# Fitting a nanobody to molybdopterin synthase

Aromatic rings on a protein surface offer broad faces to pack against, but when charged side chains surround them, a binder has to cover the rings without stranding a charge. That was the problem at this site on the molybdopterin synthase catalytic subunit from Opitutae. The structures and binding effects described here all come from computation, and none was observed experimentally.

Target sequence: MFLLTEQPIQPPLLKQSLLHHDCGGFASFEGWVRDWNEGRRVQSLLYESFEELALKEGEKVIEEARKRFPIRDVKAVHRTGHLELGEITIWIGVASRHREEAFMACRYAIDAIKARLPIWKKEFYLNGETAWVGCSHCSKLKQKNEATCTQ

Starting nanobody (VHH): QVQLVESGGGVVQAGGSLRLSCAASGSSVIPLAVAWYRQAPGNVRRLVAAITFPAGITNYEDSVRGRFTISRDNAENTVSLQMNSLKPEDTAIYYCNVRYPSDSRPGQQESWGQGTQVTVSS

The predicted pose of the binder on its target:
């Protein structure tokens, strides 16, 4: 299951919904709004999406995880709208019989979601400037990654 | 106001090809995504293919995957849909849809073209 929400993500409820008595493994990931990104001080974020596409592609990622790994259940939720520092941007949870497949499926899902879903963030910086940020988005502040602005 | 113009529709025999184009005018703002939708008679409008900016990530409806290719020409400010191995089920009006960042075009984050007819005869 993949969902988008403008409401604060509630990990305890999501984790509880993934409890299966035949599972001994559970892995989760949550992304947080940080006060730093690529050389700039961040105050807050705005997430926008192409909702129809994001939901379709998100469900494909979920189905791929189920097919590639012997897992019992997987859920992912991405927050949209305005977020403050420390708020949860994305939550992923995986339940499986054993720990290894839970870790592998959780990693697969987060990497695929970040690479493939049409979800964009607008960063609001301390100096009052703003910028839209994407997967191969140009950034004059990128110094450590080999990804560079190609125009 | 952004104006979208679709072109390239027409009548083709099953197994044939068509190339649709969508051109935007009236804006210098780079869109977040461009999508093609289609609507067959008596049906709802459905997503066919989309491409995102700047990353160029593509997405396709399962029924067209491997047959249709969405691509962009930055020099021409156009997005094209190459449609190969056409089937009678592909008969529809095809619409271009463009999405912009919410802060760049207040009240106009989404724009639609007028549509172009594609008819695939058996």
């Amino acid at each position: 299951m993949f969902l988008l929400t403008e409401q604060p993500i509630q990990p305890p409820l999501l984790k509880q919904s993934l409890l299966h008595h035949d599972c001994g493994g559970f892995a989760s990931f949550e992304g947080w709004v940080r006060d730093w990104n690529e050389g700039r001080r961040v105050q807050s974020l705005l997430y926008e999406s192409f909702e129809e596409l994001a939901l379709k592609e998100g469900e494909k990622v979920i189905e791929e995880a189920r097919k590639r790994f012997p897992i019992r259940d997987v859920k992912a939720v991405h927050r949209t709208g305005h977020l403050e520092l420390g708020e949860i941007t994305i939550w992923i949870g995986v339940a499986s019989r054993h720990r290894e497949e839970a870790f592998m499926a959780c990693r697969y899902a987060i990497d695929a979601i970040k690479a493939r879903l049409p979800i964009w963030k607008k960063e609001f910086y301390l100096n009052g400037e703003t910028a839209w940020v994407g997967c191969s988005h140009c950034s004059k502040l990128k110094q450590k990654n080999e990804a560079t602005c190609t125009q | 106001q952004v104006q979208l113009v679709e072109s390239g529709g027409g009548v083709v025999q099953a197994g044939g090809s068509l190339r649709l184009s969508c051109a935007a005018s009236g804006s210098s703002v780079i869109p977040l995504a461009v999508a093609w939708y289609r609507q067959a008679p008596g049906n709802v409008r459905r997503l066919v293919a989309a491409i995102t900016f700047p990353a160029g990530i593509t997405n396709y409806e399962d029924s067209v995957r491997g047959r249709f290719t969405i691509s962009r020409d930055n020099a021409e400010n156009t997005v094209s849909l190459q449609m190969n191995s056409l089937k009678p089920e592909d008969t529809a009006i095809y619409y271009c849809n463009v999405r912009y960042p919410s802060d760049s075009r207040p009240g106009q984050q989404e724009s639609w073209g007028q549509g172009t007819q594609v008819t695939v005869s058996s």

Residues are numbered sequentially along each chain, without an antibody numbering scheme. In the starting model, the nanobody's A33, A35 and R99 lay against target F50, its L32 and T52 against W120, and its P101 and D103 against W132. Each trial was made on the baseline, meaning the best design up to that point, and compared with it.

## The three binding loops

Trial 1 changed P to E at position 54 in CDR2, which was predicted to be severely damaging. The proline had only grazed target S136, and the variant could not be placed on the target with confidence. Losing so faint a contact hardly explains this, although the new charge or a more flexible backbone may have been unsuitable in this setting.

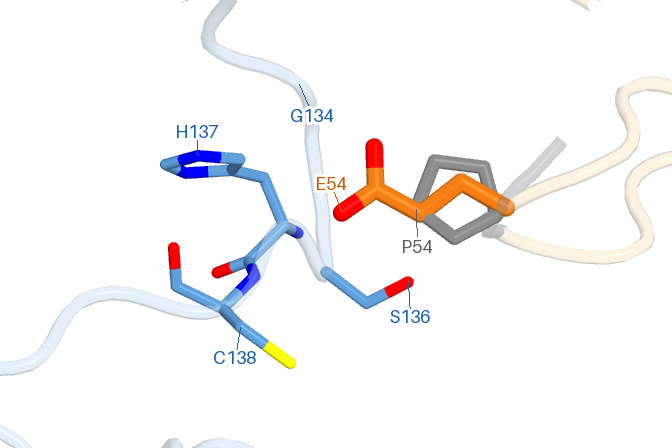
P to E at position 54, laid onto the earlier pose near target S136 and H137, with the old side chain gray, the new one orange and target residues blue. In every panel, a dashed line is a polar contact in that particular model; some don't hold up in repeat predictions, and the text doesn't count them.

Trial 2 combined L to G at position 32, I to F at position 57 and S to H at position 102, and was expected to reduce affinity sharply. In the baseline, L32 in CDR1 rested on target W120, I57 in CDR2 on R116, and S102 in CDR3 hydrogen-bonded to E48. No reliable complex emerged. Glycine removes a nonpolar side chain and the other two substitutions add bulk, so any of them could have been responsible.

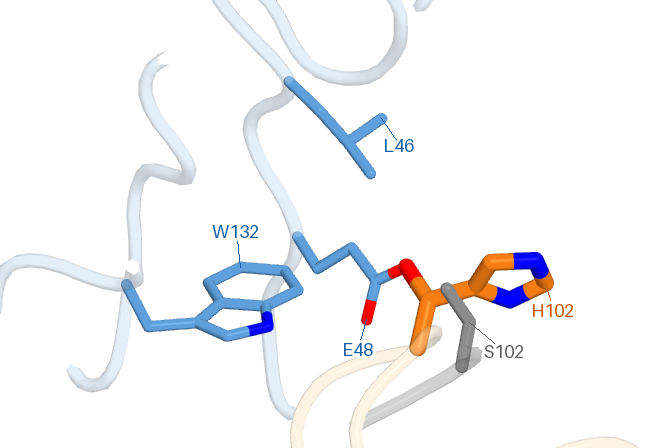
S to H at position 102, with target L46, E48 and W132.

Trial 3 made A to P at position 50 in CDR2, with R to H at position 99 and P to V at position 101 in CDR3. The set was predicted to be advantageous and became the baseline. Each position kept its target partner: L53, F50 and W132, respectively.

The nanobody as a whole shifted, however. Its A33 reached target W120, and the backbones of P106 and Q108 formed hydrogen bonds to target K122 and E48. Its S102 let go of E48, while framework R65 was no longer close to target K60, relieving a pairing of positive charges. The benefit may have come from this reseating and cannot be assigned to one substitution.

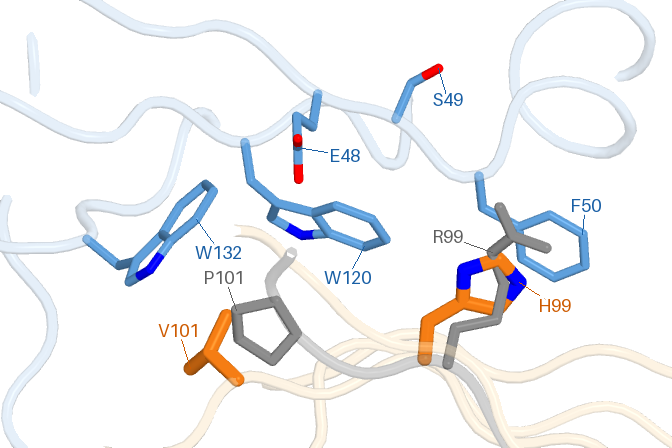
R to H at position 99 and P to V at position 101, with target F50, W120 and W132.

## CDR2 and CDR1 contacts

Trial 4 introduced P to E at position 54 on the new baseline, where it was expected to enhance affinity. Proline had still been only brushing target S136. Glutamate lay against C135 and S136 and hydrogen-bonded to both the backbone and side chains of S136 and H137. A carboxylate suits a loop that offers such donors, and the contrast with trial 1 suggests that it could use them only after the trial 3 substitutions. E54 was carried forward.

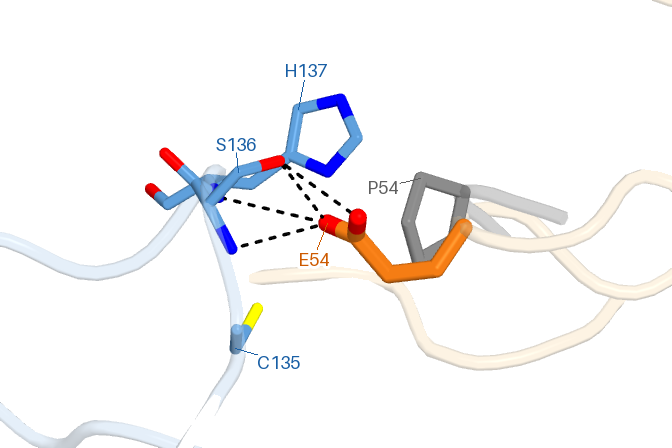
P to E at position 54 beside target C135, S136 and H137, with the old binder laid onto the new pose.

In trial 5, P to V at position 50 was predicted to be highly damaging. Proline had sat against target L53, whereas valine yielded no dependable binding pose. Alanine had also been accommodated here, so a nonpolar side chain was evidently not enough, and valine's branching close to the backbone may have fitted poorly. P50 stayed.

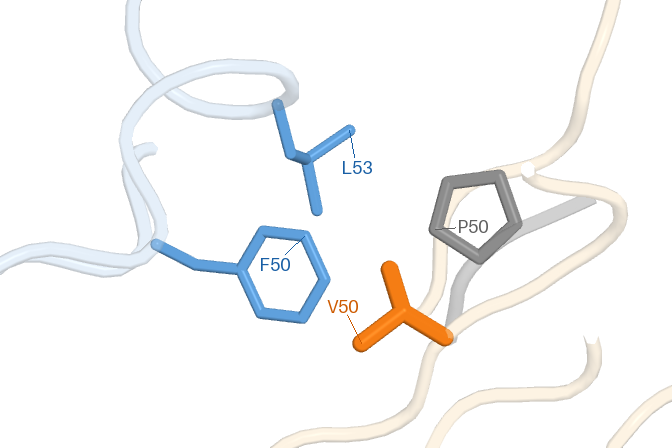
P to V at position 50, with target F50 and L53.

Trial 6, I to F at position 30 in CDR1, left predicted affinity essentially unchanged. Isoleucine contacted target H137 and C138, while phenylalanine contacted K140 and L141. The ring apparently traded one patch for another, and I30 was retained.

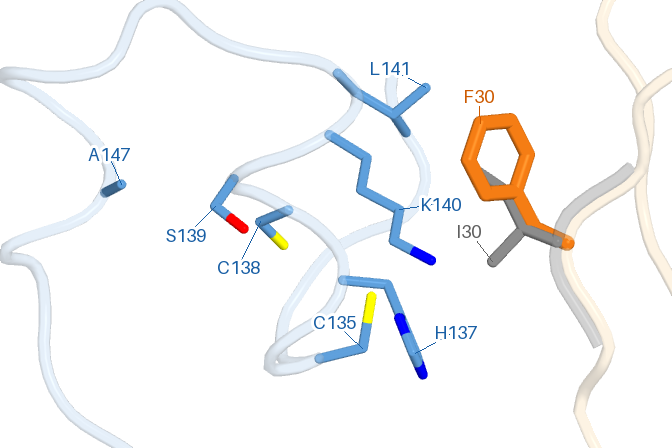
I to F at position 30, with target H137, C138, K140 and L141.

## CDR3 and the aromatic surface

Trial 7 brought together S to G at position 28, V to A at position 101 and P to I at position 106, and was expected to reduce affinity greatly. S28 in CDR1 had no stable target contact, V101 covered target W132, and the backbone of P106 bonded to target K122. The variant's placement was uncertain. Less cover for the tryptophan or the loss of proline's hold on the loop shape could account for this, but the effects were not separated.

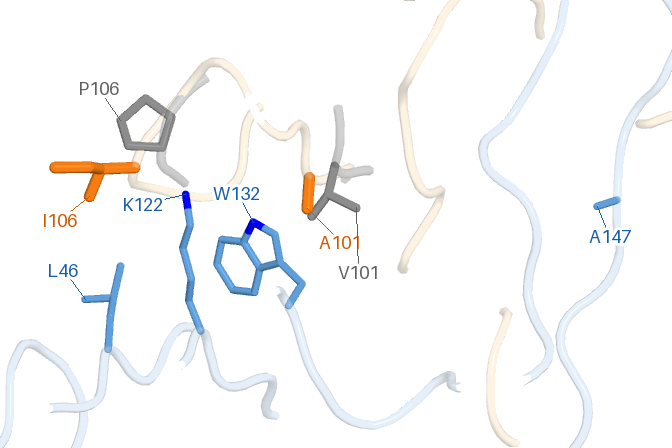
V to A at position 101 and P to I at position 106, with target K122 and W132.

For trial 8, D to W at position 103, the prediction was a steep loss of affinity. Aspartate by now only skimmed target N145. Tryptophan made similarly faint contact with N145 and T148, and the pose shifted. The large ring seemed to find no surface to settle on, though these weak contacts do not explain the size of the loss.

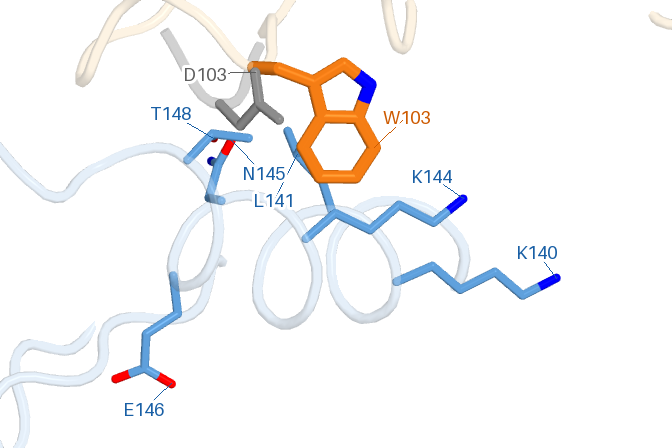
D to W at position 103, with target N145 and T148.

Trial 9 changed H to A at position 99 and was predicted to be very damaging. Histidine had lain against target F50, and with alanine no convincing complex formed in the model. The original arginine had also reached F50, which suggests that a lone methyl group was too short to do the job.

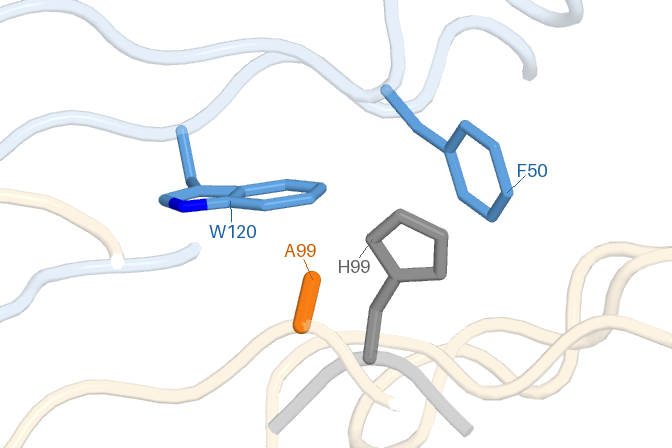
H to A at position 99, with target F50 and W120.

Trial 10 combined H to R at position 99, V to A at position 101 and P to I at position 106, with a large expected drop in affinity. The baseline residues engaged target F50, W132 and K122, respectively, but the variant had no trustworthy pose. Because the last two substitutions also appeared in trial 7, that pair is suspect, and the result cannot be blamed on arginine alone.

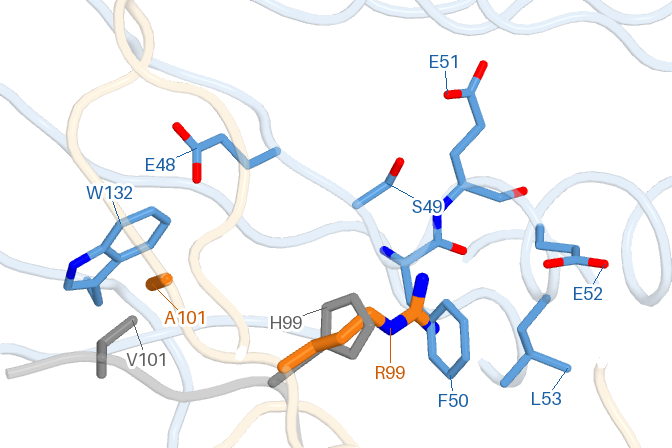
H to R at position 99 and V to A at position 101, laid onto the earlier pose near target F50 and W132.

In trial 11, Q to V at position 108 was expected to enhance affinity. Glutamine had rested on target E48 and W120 and hydrogen-bonded to the backbone of S49. Valine gave up that bond but kept the packing and the backbone bond to E48, and it also reached W132. Nearby, nanobody D103 gained contact with target L141. A compact nonpolar group touching both tryptophans was plausibly worth more than the lost polar bond. V108 joined the baseline.

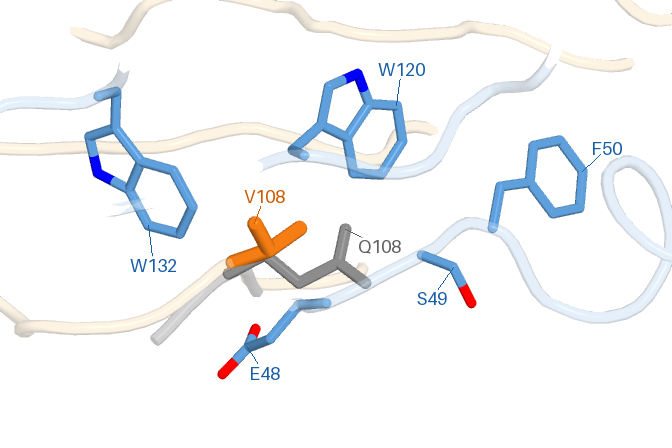
Q to V at position 108, with target E48, S49, W120 and W132.

## The rim of the interface

Trial 12, I to V at position 57 in CDR2, was predicted to be tolerated, with no clear gain. Both side chains lay against target E57 and R116, so isoleucine's extra carbon appeared to matter little. The baseline kept I57.

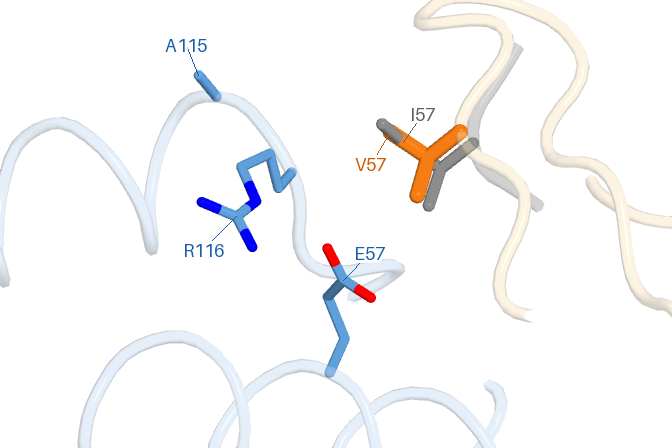
I to V at position 57, with target E57, A115 and R116.

Trial 13 returned to I to F at position 30, and the predicted effect was neutral. Isoleucine now spanned target H137, C138, K140 and L141, whereas phenylalanine kept only H137 and C138. Elsewhere, the nanobody's P31 backbone bonded to H137, its F53 touched H137 and its L32 touched C135. Gains and losses seemed to cancel, and I30 remained.

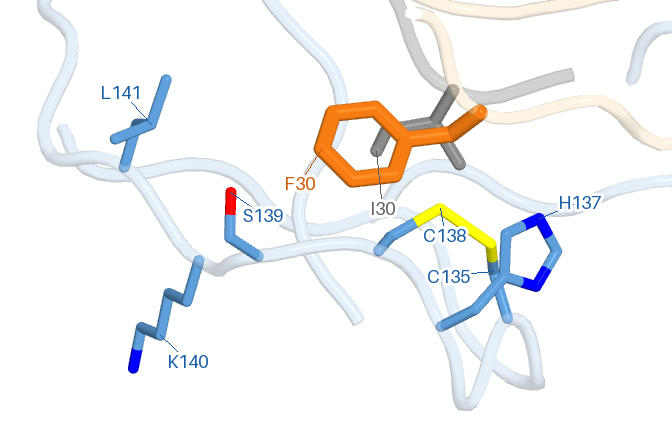
I to F at position 30, with target C135, H137, C138, K140 and L141.

With D to E at position 103 in CDR3, trial 14 was expected to leave affinity about the same. Aspartate contacted target L141 and K142 and hydrogen-bonded to the K142 backbone. The longer glutamate retained only L141, suggesting that the bond was dispensable. D103 was kept.

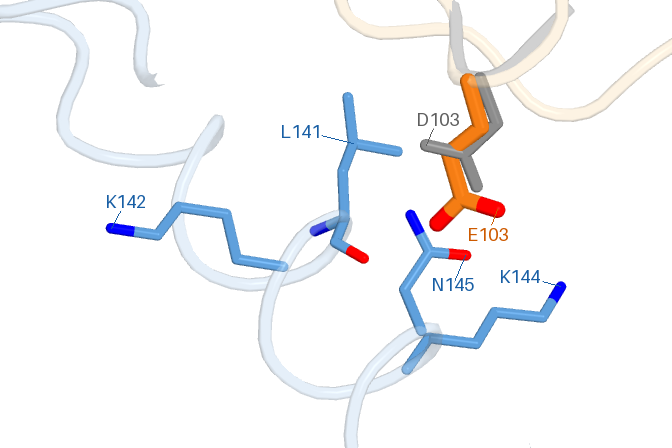
D to E at position 103, with target L141 and K142.

Trial 15 made A to G at position 35 in CDR1, V to S at position 101 and D to N at position 103, which together were expected to reduce affinity. Glycine scarcely reached target F50, where alanine had packed. Serine only grazed W132 and C138, where valine had covered W132 and L141. Asparagine left L141 and K142 to hydrogen-bond with N145. New contacts from nanobody L47 and P50 to target F50, and from T52 to target P118, did not compensate. Thinner cover over the aromatic rings is a likely cause, though no substitution was isolated, and the baseline stood.

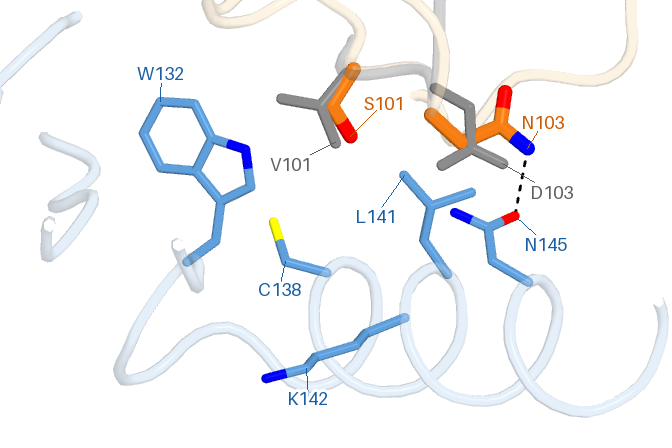
V to S at position 101 and D to N at position 103, with target W132, L141, K142 and N145.

## The assembled interface

The best design came from trial 11 and carried P50, E54, H99, V101 and V108. It was predicted to bind far better than the start, with a confidently modelled interface.

Final nanobody: QVQLVESGGGVVQAGGSLRLSCAASGSSVIPLAVAWYRQAPGNVRRLVAPITFEAGITNYEDSVRGRFTISRDNAENTVSLQMNSLKPEDTAIYYCNVHYVSDSRPGVQESWGQGTQVTVSS

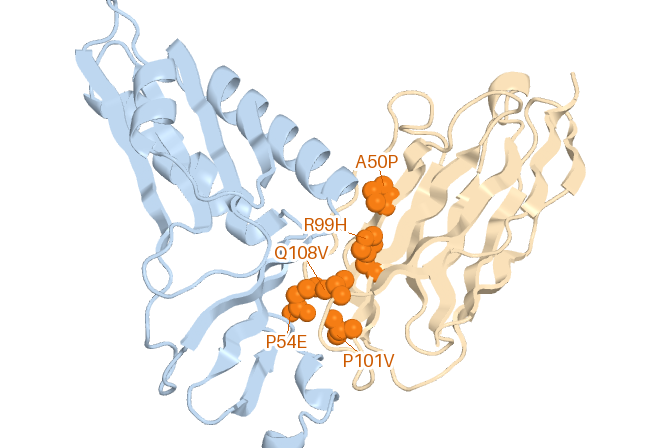
The final complex, with the target pale blue, the nanobody pale orange and side chains that differ from the start as orange spheres.

The predictions favor close cover of target F50, W120 and W132. In the nanobody, L32, A33, A35 and Y37 supplied part of it, along with a histidine at 99 that reached F50 and W120, and compact nonpolar side chains at 101 and 108. Proline at 50 suited target L53. Around this core, they favor a hydrogen-bond acceptor at 54 facing the target's S136 loop, but only in the reseated pose. Y37 and N59 bonded to target E52 and E57, and the CDR3 backbone at 106 and 108 bonded to K122 and E48.

The rim was more forgiving, accepting isoleucine or phenylalanine at 30, isoleucine or valine at 57, and either acidic residue at 103. The predictions argue against alanine at 99, valine at 50 and tryptophan at 103. Less firmly, since these were tested only in combination, they also discourage shrinking positions 32, 35 or 101 and replacing P106.